# Antibody Fv substitutions at the interface with sporulation protein YabP

Target, sporulation protein YabP from Eubacteriales (possibly a single domain): MEEKIKQRRSHRLNMEDRKRLEMTGISDVISFDLNKILLETDYGVITVKGDNLHVNRLSVEKGELDIDGSIQSLEYSEVSSFGKKGESFFSRLMR

Starting Fv, heavy and light variable domains: VH: QVQLQQPGAELVKPGASVKLSCKASGYTFTKDNMHWVKQRPGHGLEWIGEILPLIGQINYNEKIQKKATLTADKSSSTAFMQLSSLTSEDSAVYYCARQTSETPLGVWGAGTTVTVSS VL: DILLTQSPAILSVSPGERVSFSCRASQSVGNKLHWYQQRTNGSPRLLIKYATTLMSGIPSRFSGSGSGTDFTLSINSVESEDIANYYCQQSSSRLPTFGSGTKLEIK

Here is the predicted structure of the unmutated complex.
């Protein structure tokens, strides 16, 4: 039996010169470091890989995230493939 | 209301270190950036660095000699800046200031005056 | 880094006059230019964000204009409480920078 799918948050990406990435529809930040960012969306997990990655702007309320650095790859995967059991960054913020 | 509380003054010896505090109230401390800005007497404003406690991101001014180490204590909603190997050039007022996703440095502390005396 | 040049260093005007502060960036900062007031012995106070947006609680005699590299802060009728230093600041790059400031004096 499938659960009812709630209305999904619109998810958009805009990338400039592989140096700046502006994102909407971010449900959570799973992990973040200088080389790798994992983000949850209603359409799967985004893995962003690169160098010297930095958050320019973060709106937890709006689910918006702007980053810069040297972006090498973007990859979507299903949430179940991550085996996540701990609390996410946004969950820790809300406590 | 949003407030950033800083101690008024610190007197330190050359070569020593000092740890400056900035206690935040009136907002969710971890989701917003805390910036540190230096102002020497008769001079303008110099950006030192920022910390985003939620994800542990820290960014320093790479164009100046590194003196500062930024940390944050989530449980006390307090940002810290440790200044090391102090010289007379480090005598200044040090401000903390809050940035949100909507607003640059919109709330400032009153500043801590650091005096390095030989 | 992005150099912000403020001119002149000192503006001296009579009460009630219009005054304008200039800030020029060494490269385009889009609209990511902000204006601060600092009175003697006070902390900086954000007046204008994103070139033109007046902060809540700032008198309507203050306004901002410009984009790219050339920016102006204006006071359309200077009052004695406006005596202060005024700084521009850019947030376009990962290294925020401030202008050197303009001191406003009343004759």

The site spans target strands bearing Phe32, His54 to Ser59 and Asp68, an adjoining loop, and helical residues Phe89, Phe90 and Leu93. Heavy CDR-H2 lies against the hydrophobic side chains, while CDR-H1, CDR-H3 and light CDR-L3 supply salt bridges. Numbering is sequential along each chain, and binder residues are marked heavy or light.

All structures and binding outcomes here are computational predictions, and none has been measured. Each design is compared with the parent sequence, the best one up to that point.

## The strand face and its borders

The first design pairs heavy S101N with light R94S, and computed binding falls sharply. In the parent sequence, heavy Ser101 rests against target Arg57 and Ser59. Light Arg94 hydrogen-bonds to target Asn52, lies against His54 and forms a salt bridge with Asp68. The variant cannot be placed reliably. Serine lacks arginine's reach and charge, a plausible cause, although the two substitutions are not separated.

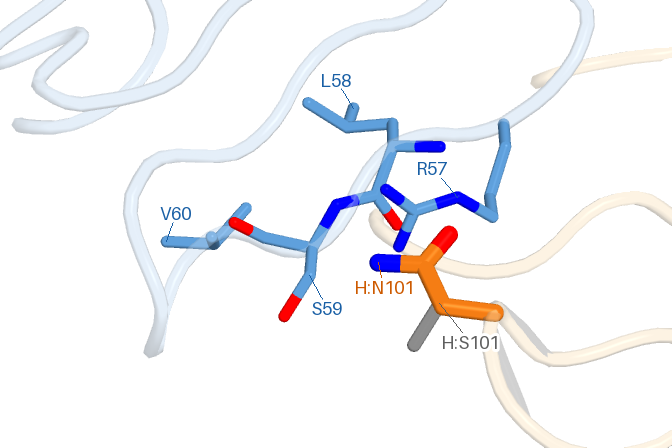
Heavy S101N overlaid on the parent pose near target Arg57, Leu58, Ser59 and Val60, with the old side chain gray, the new one orange and target residues blue. In every panel, a dashed line is a polar contact in that particular model; a bond that most other predictions lack is treated as absent in the text.

With heavy K31L, heavy L105F and light S91K, the modelled interaction becomes much weaker. Heavy Lys31 touches target Leu93 and forms a salt bridge with Glu61, which leucine cannot do. The other two positions have no consistent target contact, though larger residues there might disturb the loops. The resulting pose is too uncertain to single out a cause.

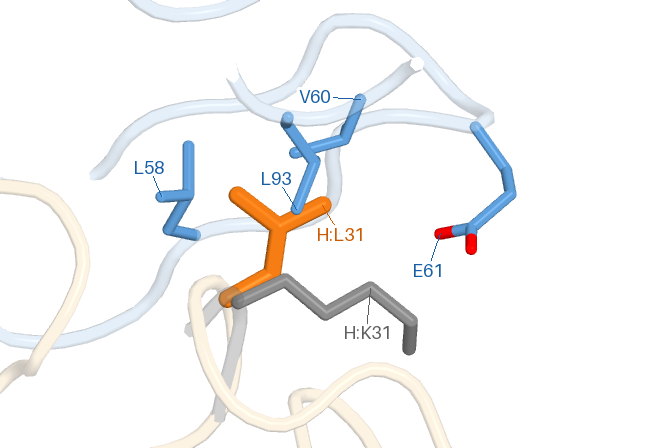
Heavy K31L superimposed on the parent pose beside target Leu58, Val60, Glu61 and Leu93.

Heavy Q57N alone is expected to hurt severely. The glutamine lies along target His54 and Val55, hydrogen-bonding to the histidine and to the valine backbone. Asparagine keeps the amide but is one methylene shorter, and no dependable pose emerges. The distance at which the amide is held probably matters.

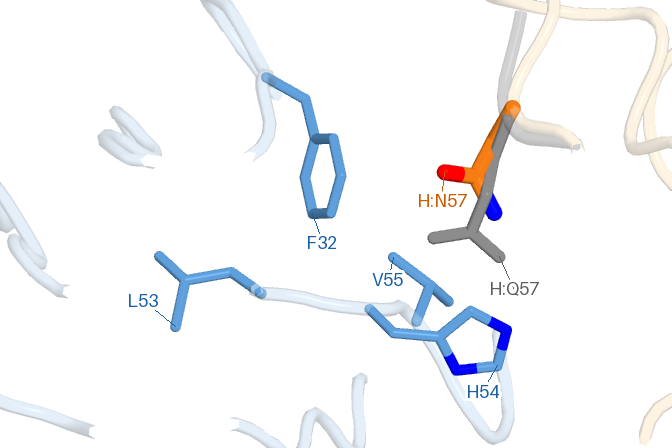
Heavy Q57N laid over the parent pose, with target Phe32, Leu53, His54 and Val55.

## The helical patch and the adjoining strands

For heavy T30E, the predicted effect is positive. Threonine only grazes target Leu93, whereas the longer glutamate settles against it, presumably through its methylene groups. Heavy Lys31 gives up its own contact with that leucine, and heavy Lys74 comes near the like-charged target Arg92, yet the balance is favorable. This design becomes the parent sequence.

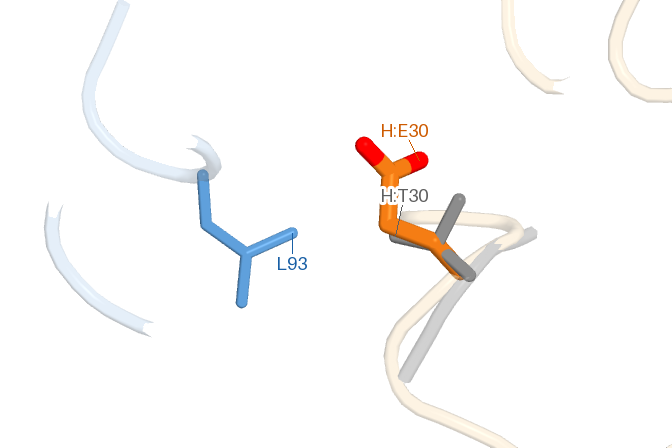
Heavy T30E next to target Leu93.

The modelled interface deteriorates greatly when heavy L52I, N59G and Q99I are combined. Heavy Leu52 brushes target Val55 and Leu58, heavy Asn59 leans on target His54, and heavy Gln99 just reaches target Asn56. Glycine removes a contacting side chain, and the isoleucines add branching near the backbone. Any of these could account for the lack of a well-defined complex.

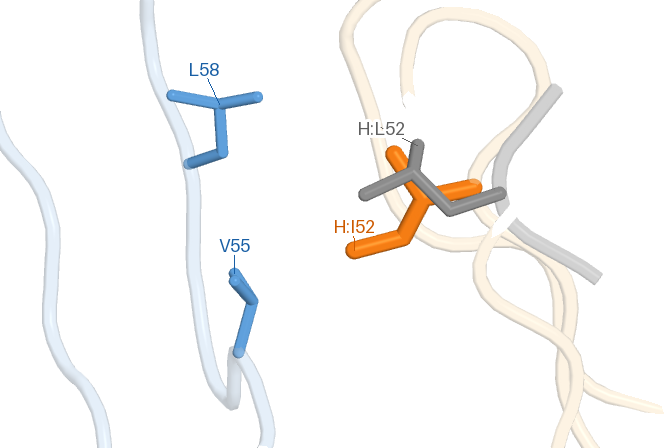
Heavy L52I with target Val55 and Leu58.

Heavy T28R together with heavy Q57R lowers computed binding substantially. Heavy Thr28 is peripheral, scarcely meeting target Leu93, while heavy Gln57 hydrogen-bonds to the target strand. Arginine is longer and charged, and its side chain cannot accept a hydrogen bond. The pose is unresolved, but the result with Q57N makes position 57 the likelier source.

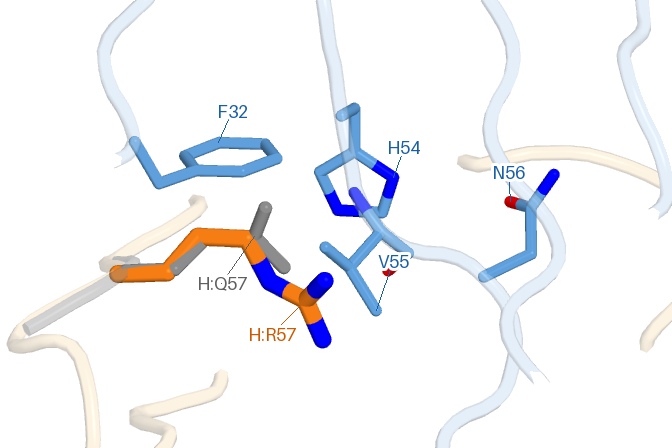
Heavy Q57R overlaid on the parent pose near target Phe32, His54, Val55 and Asn56.

The single substitution heavy L54Q has a strongly negative predicted effect. In the parent sequence, this leucine nestles among target Phe89, Phe90 and Leu93. Glutamine would bring an amide into a patch whose side chains offer no hydrogen-bond partners, which may be why the model finds no convincing arrangement.

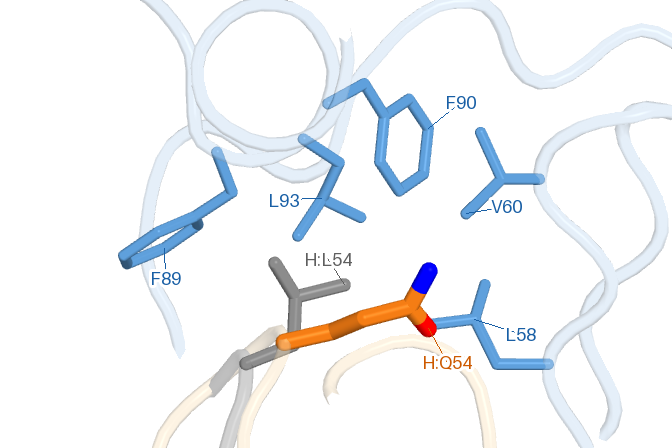
Heavy L54Q among target Leu58, Val60, Phe89, Phe90 and Leu93.

Combining heavy T28I with light R94V is expected to hurt considerably, and leaves the binding mode uncertain. Heavy Thr28 has little contact to lose. Valine at light 94, however, can supply neither the salt bridge to target Asp68 nor side-chain hydrogen bonds to Asn52. As with R94S, loss of the arginine is suspected but not isolated.

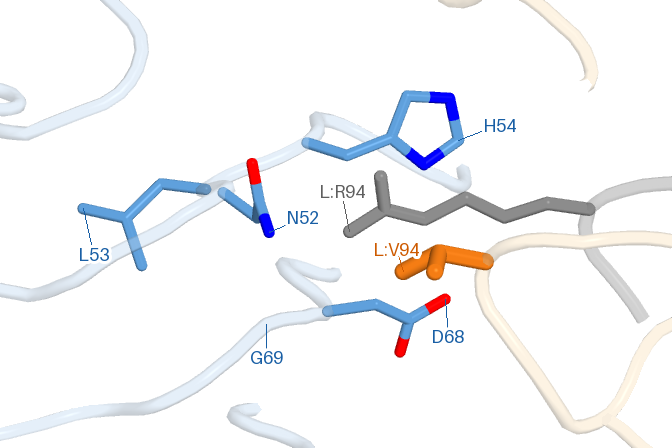
Light R94V facing target Asn52, Leu53, His54, Asp68 and Gly69.

In the design carrying heavy L52V and L54W, the modelled interaction weakens drastically. Valine shortens a side chain that only just meets target Val55 and Leu58. Tryptophan puts a broad, rigid ring where leucine fits against target Phe89, Phe90 and Leu93. Crowding is a reasonable guess, though there is no trustworthy pose to confirm it.

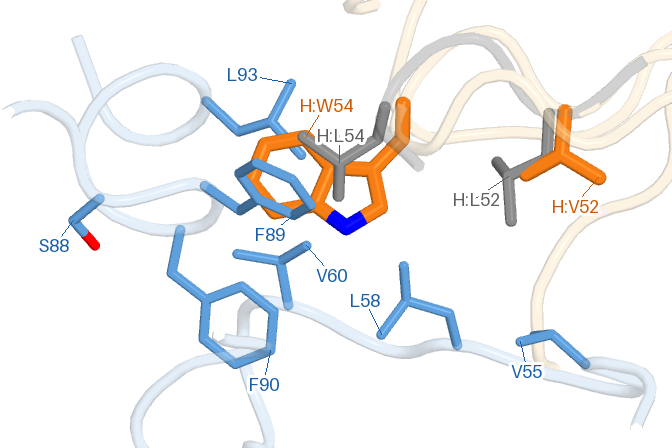
Heavy L54W and L52V with target Val55, Leu58, Val60, Phe89, Phe90 and Leu93.

Computed binding drops steeply with heavy I55A. The isoleucine touches target Phe32 and Val55 on the strands and Phe89 on the helix, tying these surfaces together. Alanine's methyl group probably leaves that hydrophobic space unfilled, and the variant has no reliable placement.

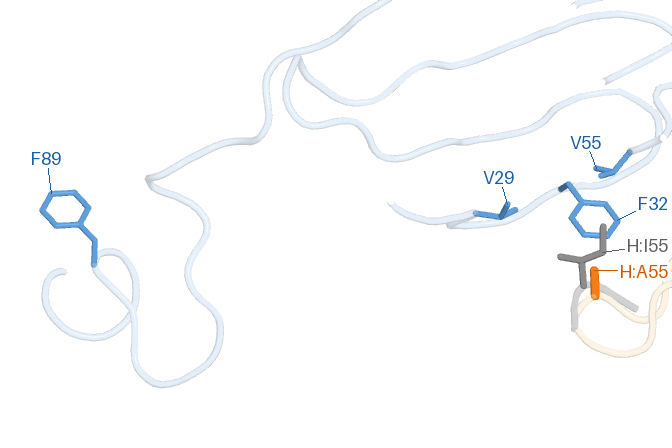
Heavy I55A near target Val29, Phe32, Val55 and Phe89.

Heavy D32Y with heavy L54R makes the modelled interface far poorer, again without a settled pose. Heavy Asp32 has no persistent target contact, so the role of tyrosine is unclear. Arginine at heavy 54 would put a charge against target Phe89, Phe90 and Leu93, a mismatch consistent with the result for glutamine.

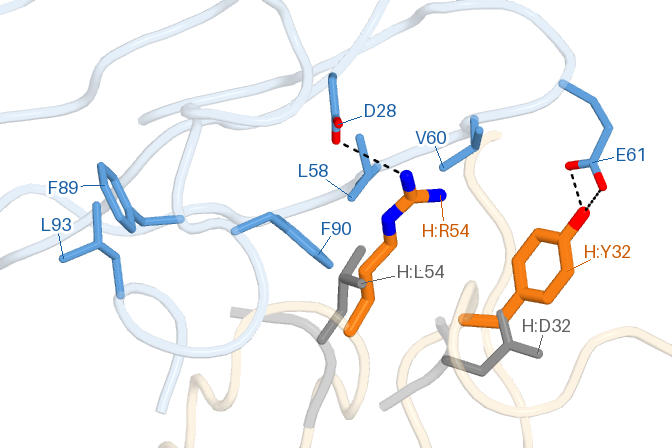
Heavy L54R and D32Y with target Asp28, Val60, Glu61, Phe89, Phe90 and Leu93.

## CDR-H1 and the central strand

The pairing of heavy K31E and light S91K is expected to help. Heavy 31 loses its salt bridge with target Glu61 and instead lies against Val60 and Leu93, so that bridge appears dispensable. Light Lys91 makes a glancing contact with target Asn56, where serine had no steady partner. S91K also appeared in the much weaker design containing K31L, which suggests that its companions matter, but neither substitution can be credited alone. Both are carried forward.

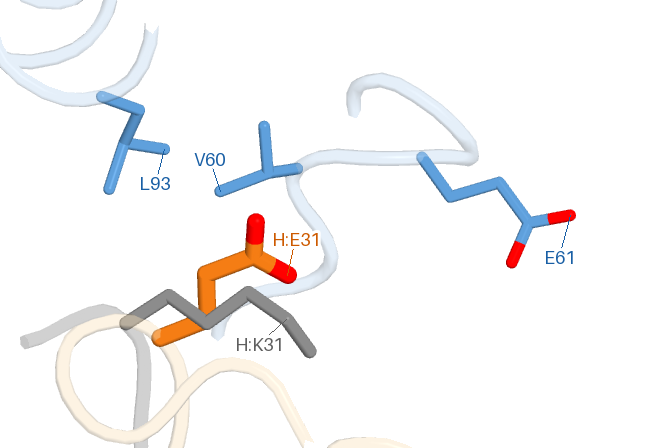
Heavy K31E beside target Val60, Glu61 and Leu93.

With heavy N33F, heavy L54V and light L95P, computed binding goes up. Heavy Asn33 has no stable contact, whereas phenylalanine spreads across target Val55, Asn56 and Arg57. Heavy Val54 lets go of target Phe89 but keeps Phe90 and Leu93, remaining compact and nonpolar, unlike the earlier replacements. Light 95 has no regular target contact before or after.

Nearby contacts also shift. Heavy Asn59 takes over the hydrogen bond to target His54 from heavy Gln57. Heavy Ser101 trades its packing against target Arg57 for a backbone hydrogen bond, and light Arg94 loses its bond to the target Asn52 backbone. The new aromatic contact is an attractive explanation, though it is not tested alone. All three substitutions enter the parent sequence.

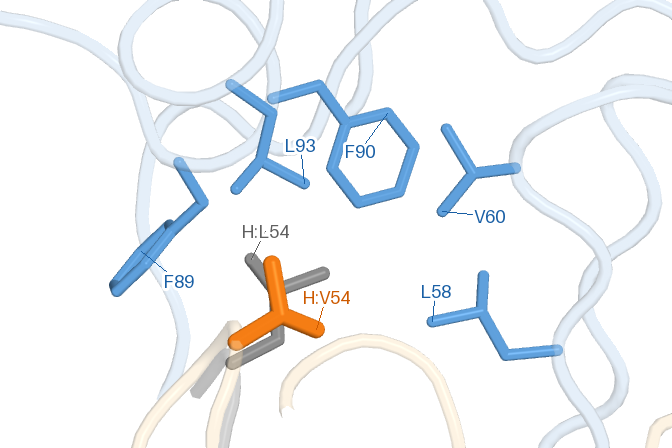
Heavy L54V with target Leu58, Val60, Phe89, Phe90 and Leu93.

Heavy E31D leaves the modelled interaction essentially unchanged. In the current parent sequence, glutamate rests on target Val60, and the shorter aspartate preserves both this contact and the charge. Exact length seems unimportant between these two acids. Glutamate is retained.

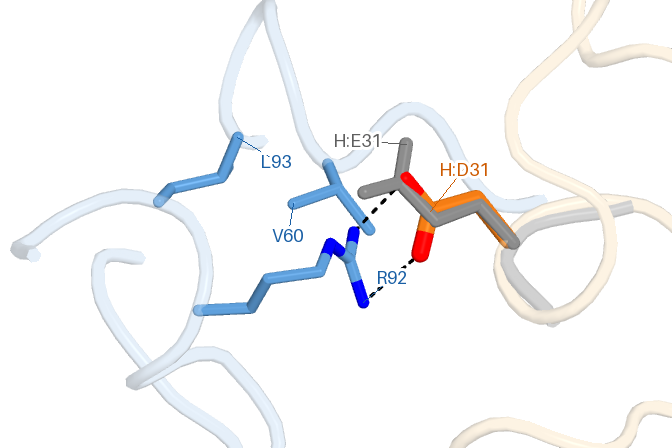
Heavy E31D near target Val60, Arg92 and Leu93.

## Polar contacts along the strands

The predicted effect of heavy Q57W plus light R94N is heavily negative. Heavy Gln57 now fits against target Phe32, His54 and Val55, still bonding to the Val55 backbone, while light Arg94 touches target His54 and pairs with Asp68. Tryptophan replaces a slender amide with a bulky ring, and asparagine cannot form the salt bridge. Either could explain why no credible pose is found.

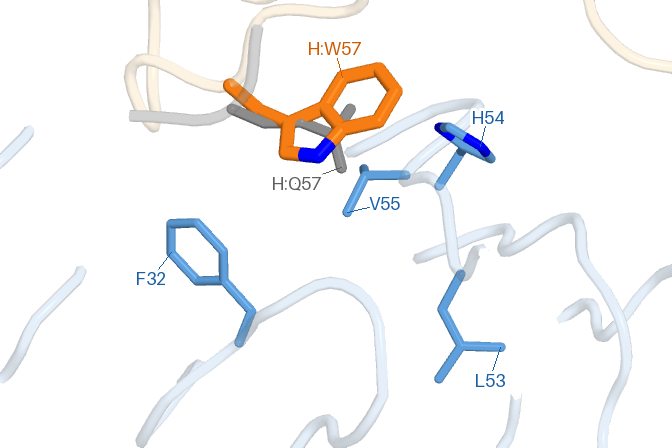
Heavy Q57W alongside target Phe32, Leu53, His54 and Val55.

A design with heavy L52I, Q99S and S101Y sends computed binding far down. Heavy Tyr101 keeps the backbone hydrogen bond to target Arg57, covers Arg57 to Ser59 and Glu64 to Asp66, and hydrogen-bonds to Asp66. Light Tyr50 also gains a bond to target Arg57. Against this, heavy Ile52 holds target Leu58 but loses Val55, and heavy Ser99 lacks the glutamine's bond to the target Asn56 backbone. These central losses may outweigh the added surface, although the contacts do not fully explain so large a decline.

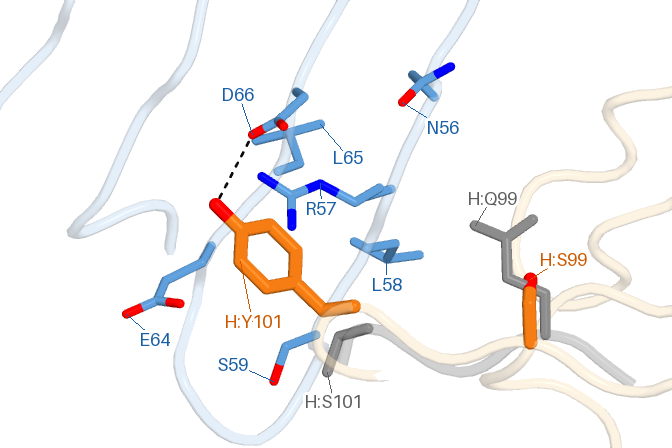
Heavy S101Y and Q99S with target Asn56, Arg57, Leu58, Ser59, Glu64, Leu65 and Asp66.

Heavy F33Y weakens the modelled interaction greatly. Tyrosine forms hydrogen bonds to the backbone of target Val55, Asn56 and Arg57, but of phenylalanine's packing against those residues only the Asn56 contact remains. Heavy Leu52 also loses target Val55. The added hydroxyl apparently displaces close nonpolar packing, and its hydrogen bonds may not repay the cost of removing it from water.

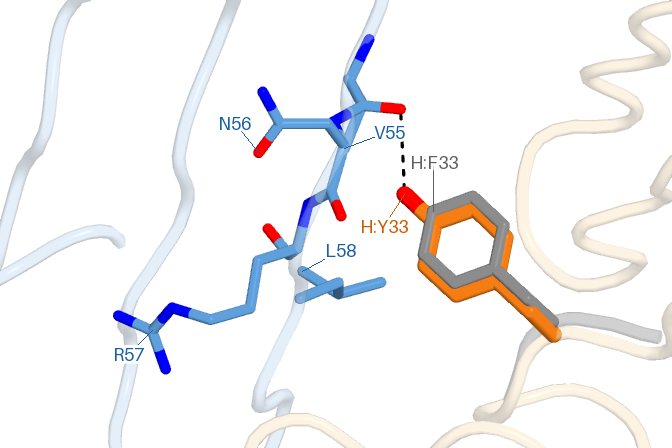
Heavy F33Y against target Val55, Asn56, Arg57 and Leu58.

## What the YabP surface favors

The best design overall carries heavy T30E, K31E, N33F and L54V with light S91K and L95P. Its interface is modelled with confidence, and its computed binding is far above that of the starting Fv.

Final sequence: VH: QVQLQQPGAELVKPGASVKLSCKASGYTFEEDFMHWVKQRPGHGLEWIGEILPVIGQINYNEKIQKKATLTADKSSSTAFMQLSSLTSEDSAVYYCARQTSETPLGVWGAGTTVTVSS VL: DILLTQSPAILSVSPGERVSFSCRASQSVGNKLHWYQQRTNGSPRLLIKYATTLMSGIPSRFSGSGSGTDFTLSINSVESEDIANYYCQQKSSRPPTFGSGTKLEIK

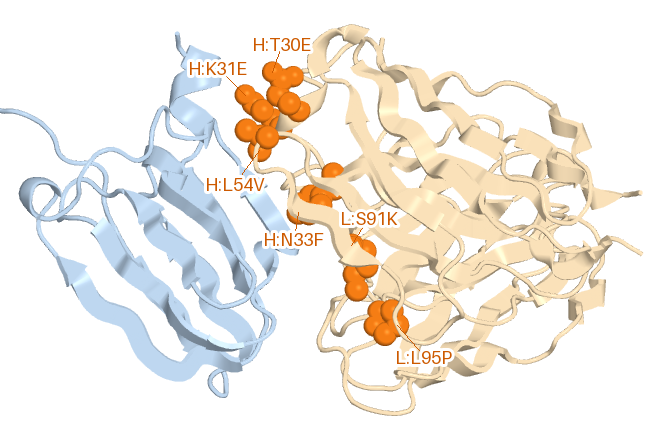
The whole final complex, with the target pale blue, the binder pale orange and side chains that differ from the start shown as orange spheres.

The predictions favor a closely fitted hydrophobic center: isoleucine at heavy 55 against target Val29, Phe32, Val55 and Phe89, a compact aliphatic residue at heavy 54 against target Phe90 and Leu93, leucine at heavy 52 against target Val55 and Leu58, and phenylalanine at heavy 33 over target Val55 to Arg57.

Around this center, they favor polar groups with the reach to meet the strands. Heavy Gln57 and Gln99 bond to the target backbone at Val55 and Asn56, heavy Asn59 bonds to target His54, and heavy Ser101 makes a backbone bond with target Arg57. Light Arg94 pairs with target Asp68, and heavy Glu102, which is not varied, with target Lys62. At the rim, glutamate suits heavy 30 beside target Leu93, and either acid suits heavy 31 beside target Val60.

The clearest things to avoid, from single substitutions, are shortening heavy 55 or 57, making heavy 54 polar, and adding a hydroxyl to heavy Phe33. Combined substitutions also argue, less directly, against bulky residues at heavy 54 or 57 and against replacing heavy Leu52, heavy Gln99 or light Arg94. In these models, extra hydrogen bonds do not make up for looser packing around target Val55.